# Mutating a minibinder against a bacterial hexapeptide-repeat transferase

The target is a bacterial transferase of the hexapeptide-repeat family, possibly a single domain of it. Its site is mostly helical, with hydrophobic side chains lying alongside several arginines.

Target sequence: MIHLRLADFLSALLYRMLGRVFGMFGAYGRGARIVRPRHIFGARNIYLGPDASILGGAYLIARGGTDQPPRLELAEGAAVGHLAHIVCLRRVSIGAHALLADRVFITDNGHSYADAGRPIVQQPLQYLGDAEIGPGSWVGEGASIIAARVGRNCVIAAGAVVTRDIPDYSVAVGAPARVVRRYCPERQAWLRTGSDGNFTE

Starting minibinder, 82 residues: SKLSDDQKEEIVEFFEALIEQNGLDPEILDEVIEKVDDEDFAFEPLDDYVEELADELPDDRDDIKDFFNGMRSMFEDLNANQ

The predicted pose of the binder on its target:
Amino acid sequence: MIHLRLADFLSALLYRMLGRVFGMFGAYGRGARIVRPRHIFGARNIYLGPDASILGGAYLIARGGTDQPPRLELAEGAAVGHLAHIVCLRRVSIGAHALLADRVFITDNGHSYADAGRPIVQQPLQYLGDAEIGPGSWVGEGASIIAARVGRNCVIAAGAVVTRDIPDYSVAVGAPARVVRRYCPERQAWLRTGSDGNFTE
Amino acid sequence: SKLSDDQKEEIVEFFEALIEQNGLDPEILDEVIEKVDDEDFAFEPLDDYVEELADELPDDRDDIKDFFNGMRSMFEDLNANQ
């Protein structure tokens, strides 16, 4: 029985009311839940599909300085663990039934450091590229997705730092992340690959 | 009743979460559902149910009452502006 925390239930209910009754989000699908977020900036730019969930402590920022409004989207059944940190200047998307473990970091942006004469904190945020996690993918605890597309049904190992696109049906590890396995339909098995993503088995 | 379907769902979910998660009397939930569906709905009759739940969950009394009163206020304000 889940009798763990009344405060968690009340927080989820509050955000459900804010989303469903008060329209504070871009979309708030039936069954979607947000539990005790640490911060949400730009809720009108956050789109939650049906049954999407974000567990406690999340830090969600969807406010932009670009010519397009940001879009932070969780598709149907996407599940985000505790303490996620998601920063969206233009586009971050989490595909249907993707599973993000605790402490995942996702961003489509970063601070400029081009001006060597100024502290980086005083330089603006800049868009680096869309961040996307394909449907059915599993992102391990503490992994980072930085301006890169993770394909469908991938496994991103715990602590990995993804800075380049990961093809569908791949296992990627490390910082920077490299593909180490891919699903081979012909053999119906996950086989080792070299760092270029080509099968070695 | 002036409640939208979404407002009805959220009121019911508040009581359902308290009752089911704490093993409390399910008849209270049935009565709340009946009241919420009544075309003459008013929040005041629900105060008695909130008080009953708060009595059963004394460590959470203030949180339960504060949440319900906040929800009521938010919905009454929303409905008055429509």

Every structure here, and every gain, loss or tie in binding, is computed rather than measured. Each variant is made from, and compared with, the best design so far, called the template.

## D6W/M74L

Binder Asp6 in helix 1 becomes tryptophan, and Met74 in helix 4 becomes leucine. The starting design cannot be placed reliably on the target, so their contacts are unknown. If built, would this variant outbind the template?

Prediction: Probably not; it would fall short. Its placement is also uncertain, so no contacts explain the decline.

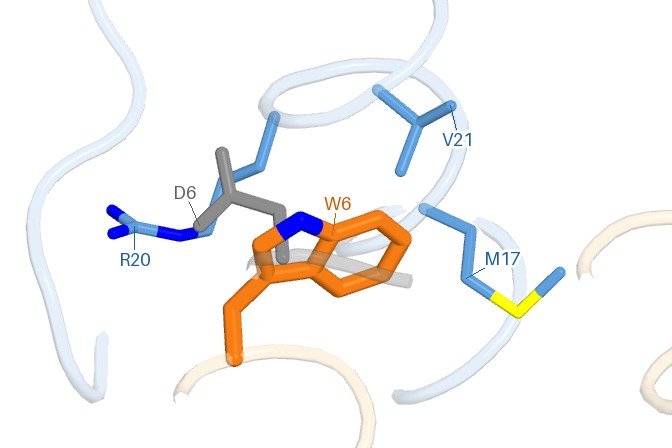
D6W near target Met17, Arg20 and Val21, with the old side chain gray, the new one orange and target residues blue. Throughout, dashed lines are the polar contacts of just the one model drawn; the description keeps to bonds found in a majority of the models.

## E10I

Binder Glu10 in helix 1, its contacts likewise unknown, becomes isoleucine. Is this variant worth synthesizing for tighter binding?

Prediction: Yes, it likely binds far better, and it becomes the template. The binder now sits in a well-defined position, with Ile10 against target Leu13, Arg16 and Met17. A branched hydrocarbon probably suits this largely nonpolar patch, where burying a carboxylate would be costly.

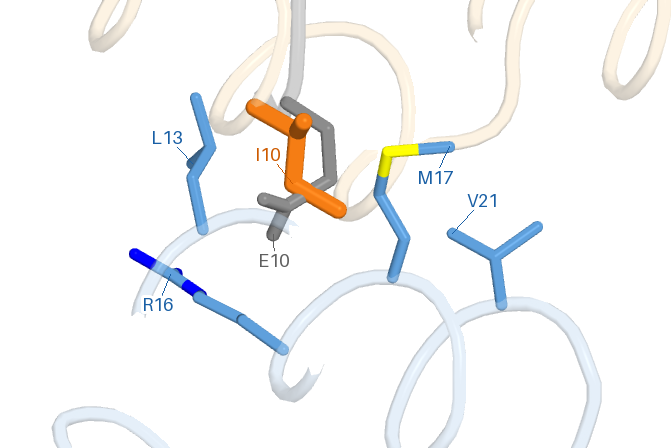
E10I with target Leu13, Arg16, Met17 and Val21.

## D6Y

Binder Asp6 rests against target Arg20 and forms a salt bridge with it. With tyrosine here, does the binder hold the target more or less avidly?

Prediction: Far less avidly, it seems. Tyr6 contacts target Arg20 and Val21, while binder Glu9 pairs with Arg20 and binder Glu13 leans on target Arg16. These additions apparently cannot replace the aspartate's charge pairing.

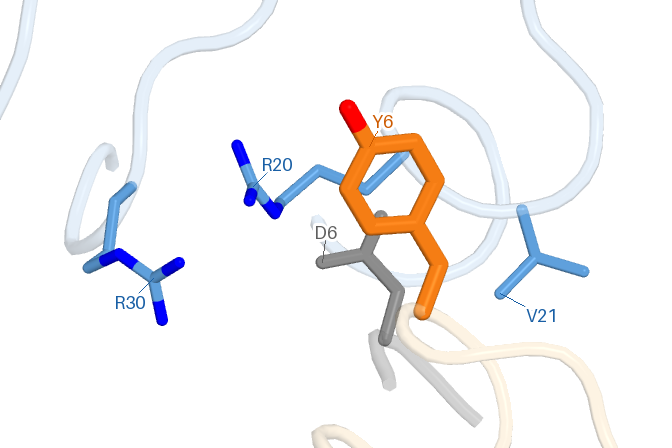
D6Y with target Arg20, Val21 and Arg30.

## D60V

Binder Asp60 in helix 4 lies against target Leu6. Would a variant with valine here beat the template at binding?

Prediction: Probably not; it would bind worse. Val60 still meets target Leu6, a seemingly good nonpolar match, so the contacts leave the loss unexplained.

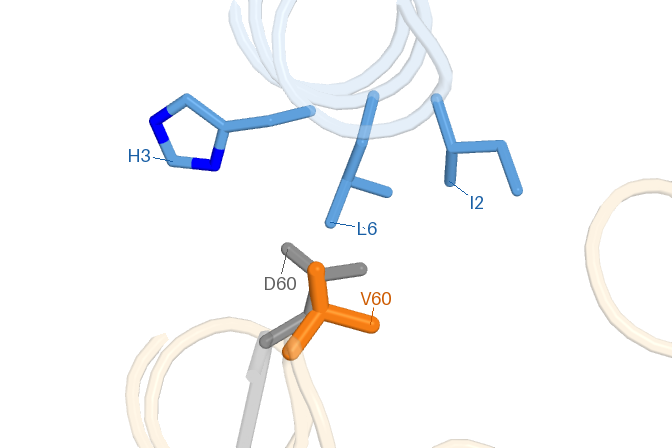
D60V with target Ile2, His3 and Leu6.

## A17Q

Binder Ala17 in helix 1 touches target Phe9. If tighter binding is the goal, is a glutamine variant worth making?

Prediction: Probably not; binding looks about the same, and the template keeps alanine. Gln17 also touches target Phe9, suggesting room for a longer side chain but little reward for one.

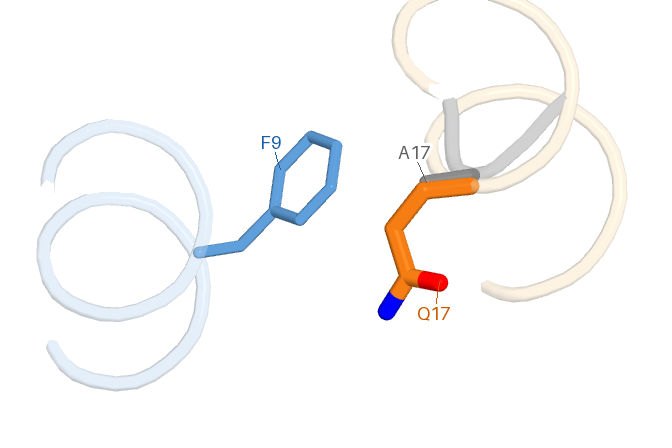
A17Q with target Phe9.

## E13R/F67L

Binder Glu13 in helix 1 contacts target Phe9 and Leu13 and forms a salt bridge with Arg16. Binder Phe67 in helix 4 nestles among target Leu10, Leu13, Leu14 and Met17. After E13R/F67L, is binding stronger or weaker?

Prediction: Much weaker, it seems. The variant has no dependable placement. Binder Arg13 may repel target Arg16, and leucine may underfill the ring's space, but the two effects cannot be separated.

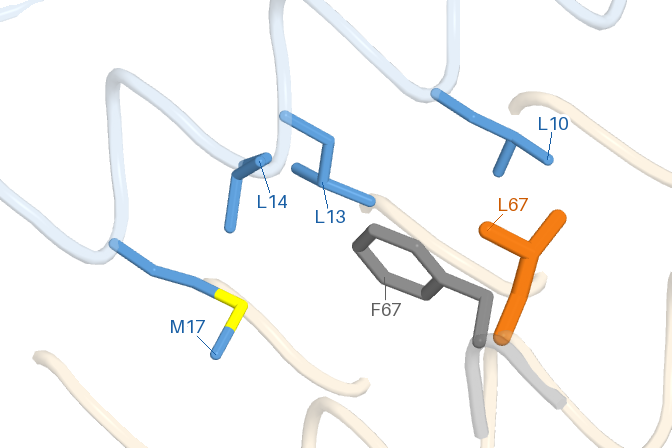
F67L, laid onto the template's pose, with target Leu10, Leu13, Leu14 and Met17.

## E9Q/F75W

Binder Glu9 in helix 1 forms a salt bridge with target Arg30, and binder Phe75 in helix 4 covers target Met17, Val21 and Phe22. Assuming E9Q/F75W were built, would it outdo the template?

Prediction: Probably not; it would bind less well. Gln9 only grazes target Arg16 and Arg30, and Trp75 keeps Met17 and Phe22 but loses Val21. Binder Asp6 gains a bridge to target Arg30, while binder Glu13 leaves target Phe9 and Leu13. The removed charge, the bulkier ring or both could be responsible.

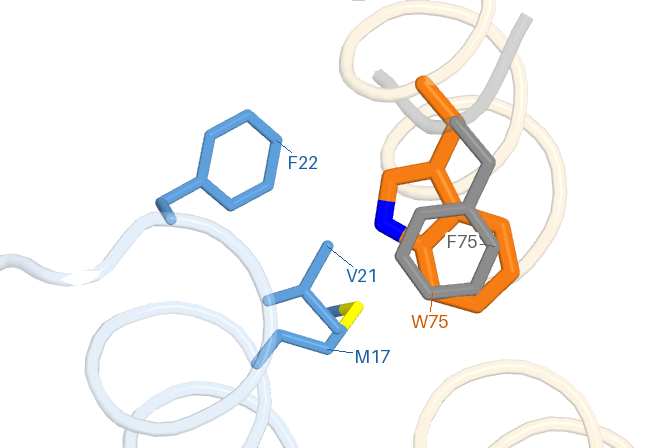
F75W with target Met17, Val21 and Phe22.

## I10L/F67K

Binder Ile10 contacts target Leu13, Arg16 and Met17, while binder Phe67 contacts target Leu10, Leu13, Leu14 and Met17. Does I10L/F67K merit synthesis as a tighter binder?

Prediction: No, it probably binds far worse. No reliable bound arrangement emerges. Burying lysine's charge among hydrophobic residues is a plausible cause, though leucine's different branching may also matter.

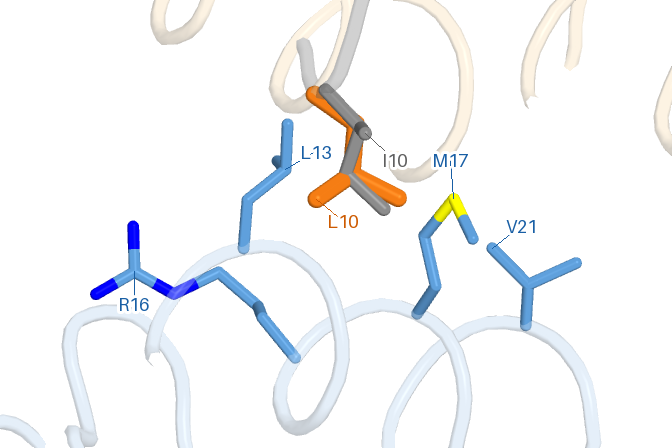
I10L with target Leu13, Arg16, Met17 and Val21.

## D6L

Leucine replaces binder Asp6, the salt-bridge partner of target Arg20. Does the binder grip more or less avidly?

Prediction: Much less avidly, apparently. Leu6 still touches Arg20 but cannot pair with its charge, and binder Gln7 loses contact with target Val21. As with tyrosine, nonpolar contact seems a poor substitute for the salt bridge.

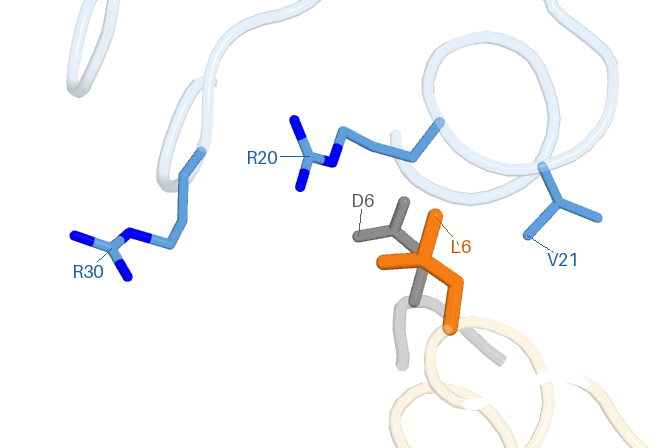
D6L with target Arg20, Val21 and Arg30.

## I10D

Aspartate replaces binder Ile10, which sits against target Leu13, Arg16 and Met17. Would this variant bind better than the template?

Prediction: Probably not; it would fall far short. The binder's position becomes uncertain, as it is with glutamate here. Despite nearby Arg16, this patch appears to need a hydrophobic partner.

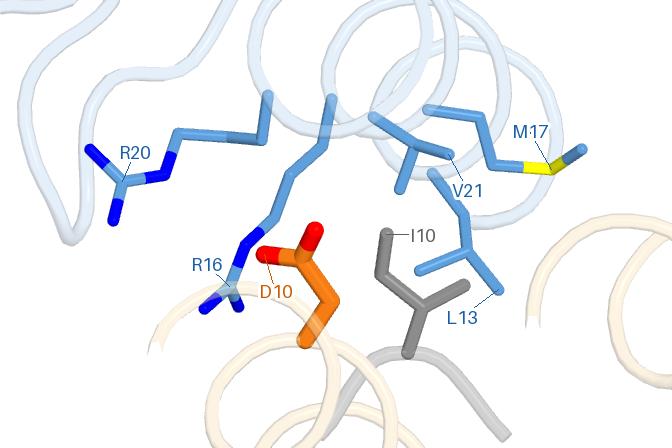
I10D, laid onto the template's pose, with target Leu13, Arg16, Met17, Arg20 and Val21.

## E13M

Methionine replaces binder Glu13, which touches target Phe9 and Leu13 and pairs with Arg16. Is this variant worth making for higher affinity?

Prediction: No, binding is probably much weaker. Met13 lies against target Leu13 and Arg16, without the salt bridge or the Phe9 contact, and binder Met74 loses target Met17. The missing negative charge is the likeliest cause.

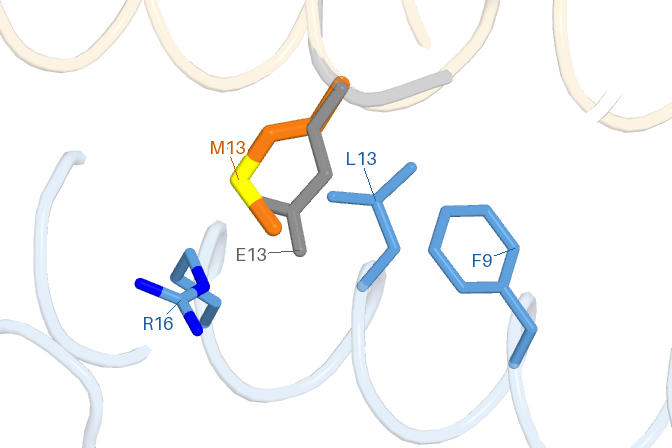
E13M with target Phe9, Leu13 and Arg16.

## E13D/Q21E

Binder Glu13, in contact with target Phe9, Leu13 and Arg16, shortens to aspartate. Binder Gln21 in helix 1, which just brushes target Ile2, becomes glutamate. Does this variant bind more or less avidly?

Prediction: More avidly, it seems, and both mutations join the template. Asp13 keeps the Arg16 salt bridge while giving up Phe9 and Leu13, and Glu21 finds no consistent partner in this model. Charge may matter more than reach at position 13, and an extra acid may suit the arginine-rich site, but neither mutation can be credited alone.

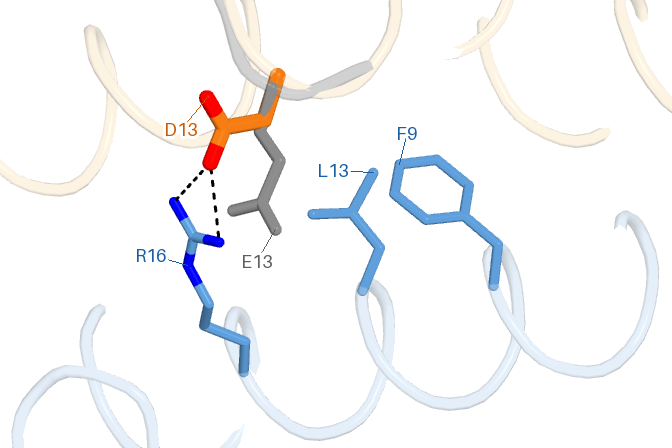
E13D with target Phe9, Leu13 and Arg16.

## M71N

Binder Met71 in helix 4 presses against target Met17. If an asparagine variant were built, would it surpass the template?

Prediction: Probably not; it would bind far more weakly. The complex can no longer be modelled with confidence. A short, polar amide likely leaves a gap in the hydrophobic packing.

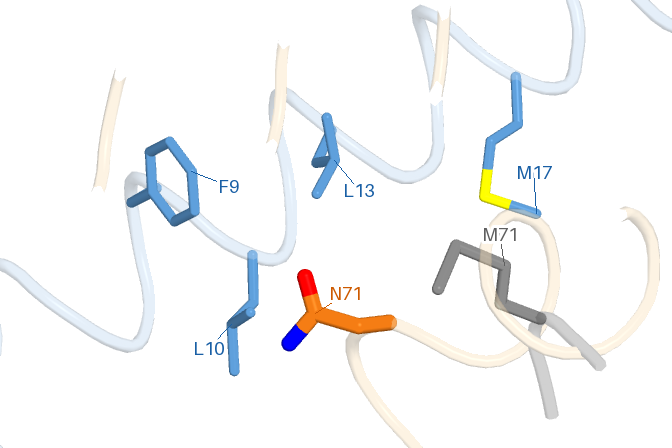
M71N, laid onto the template's pose, with target Phe9, Leu10, Leu13 and Met17.

## S1M/G70L

Neither binder Ser1, in the terminal loop, nor Gly70, in helix 4, makes lasting contact with the target. Is S1M/G70L worth synthesizing for tighter binding?

Prediction: Yes, likely so, and both mutations are carried forward. Met1 still lacks a regular partner, and Leu70 only skims target Leu14. Such light contact explains little. Leucine may stabilize the helix better than glycine does, though neither mutation is tested alone.

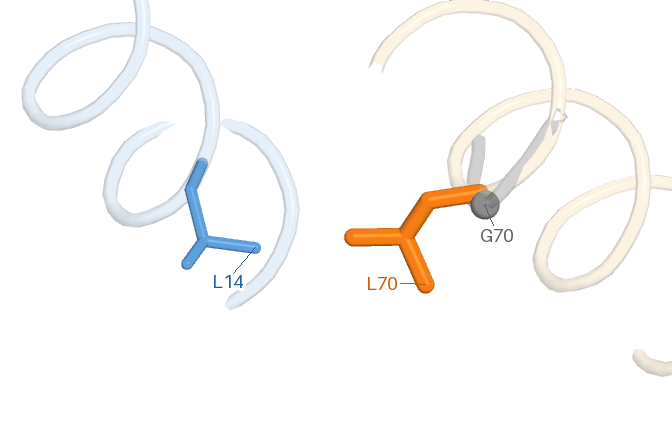
G70L with target Leu14.

## F14W/L18Y

In binder helix 1, Phe14 rests on target Leu10 and Leu13, while binder Leu18 scarcely reaches target Leu6. After F14W/L18Y, is binding more or less avid?

Prediction: Less avid, it seems. Tyr18 meets target Leu6 more fully, but Trp14 retains only Leu13, and binder Met74 loses target Met17. One or both larger side chains may disturb the fit.

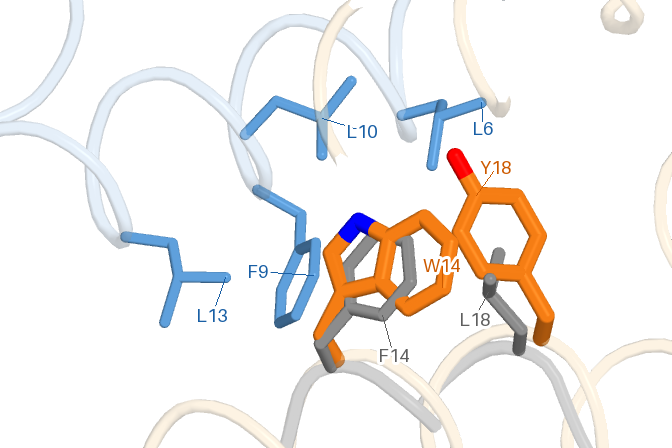
F14W/L18Y with target Leu6, Phe9, Leu10 and Leu13.

## E10I/E13D/Q21E/S1M/G70L

The best design overall carries these mutations and is predicted to bind far better than the start.

Final sequence: MKLSDDQKEIIVDFFEALIEENGLDPEILDEVIEKVDDEDFAFEPLDDYVEELADELPDDRDDIKDFFNLMRSMFEDLNANQ

Its confidently modelled interface uses helices 1 and 4. Here binder Glu21 forms a salt bridge with target Arg5, and binder Glu9 pairs with both target Arg16 and Arg30.

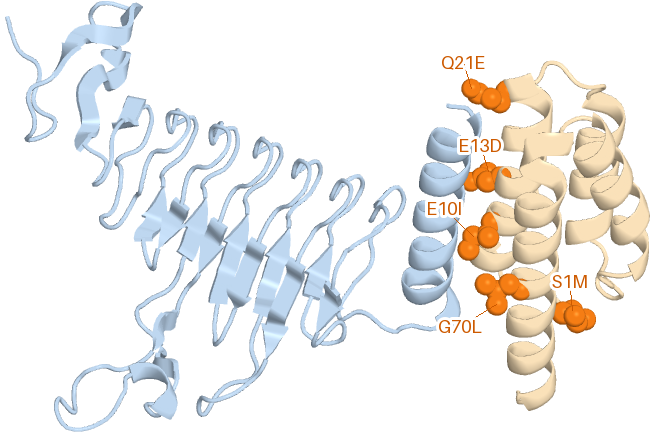
The final complex, with the target pale blue, the binder pale orange and side chains that differ from the start as orange spheres.

## What this target wants from a binder

The predictions favor a closely fitted hydrophobic center. Binder Ile10 and Met71, both against target Met17, have the clearest support. Binder Phe14 and Phe67 cover the target's leucines, while binder Met74, Phe75 and Leu78 gather around target Phe22. Keeping the three binder phenylalanines looks preferable, although that evidence comes from paired mutations.

Around this center, the predictions favor acids facing the target's arginines, especially binder Asp6 opposite Arg20 and an aspartate or glutamate at position 13 opposite Arg16. Binder Glu9 and Glu21 extend the pattern. Position 17 accepts alanine or glutamine, and Met1 and Leu70 are favored as a pair.

The predictions argue against acids at binder position 10, asparagine at 71, valine at 60, probably a charge at 67, and trading the salt bridges at 6 or 13 for hydrophobic contact.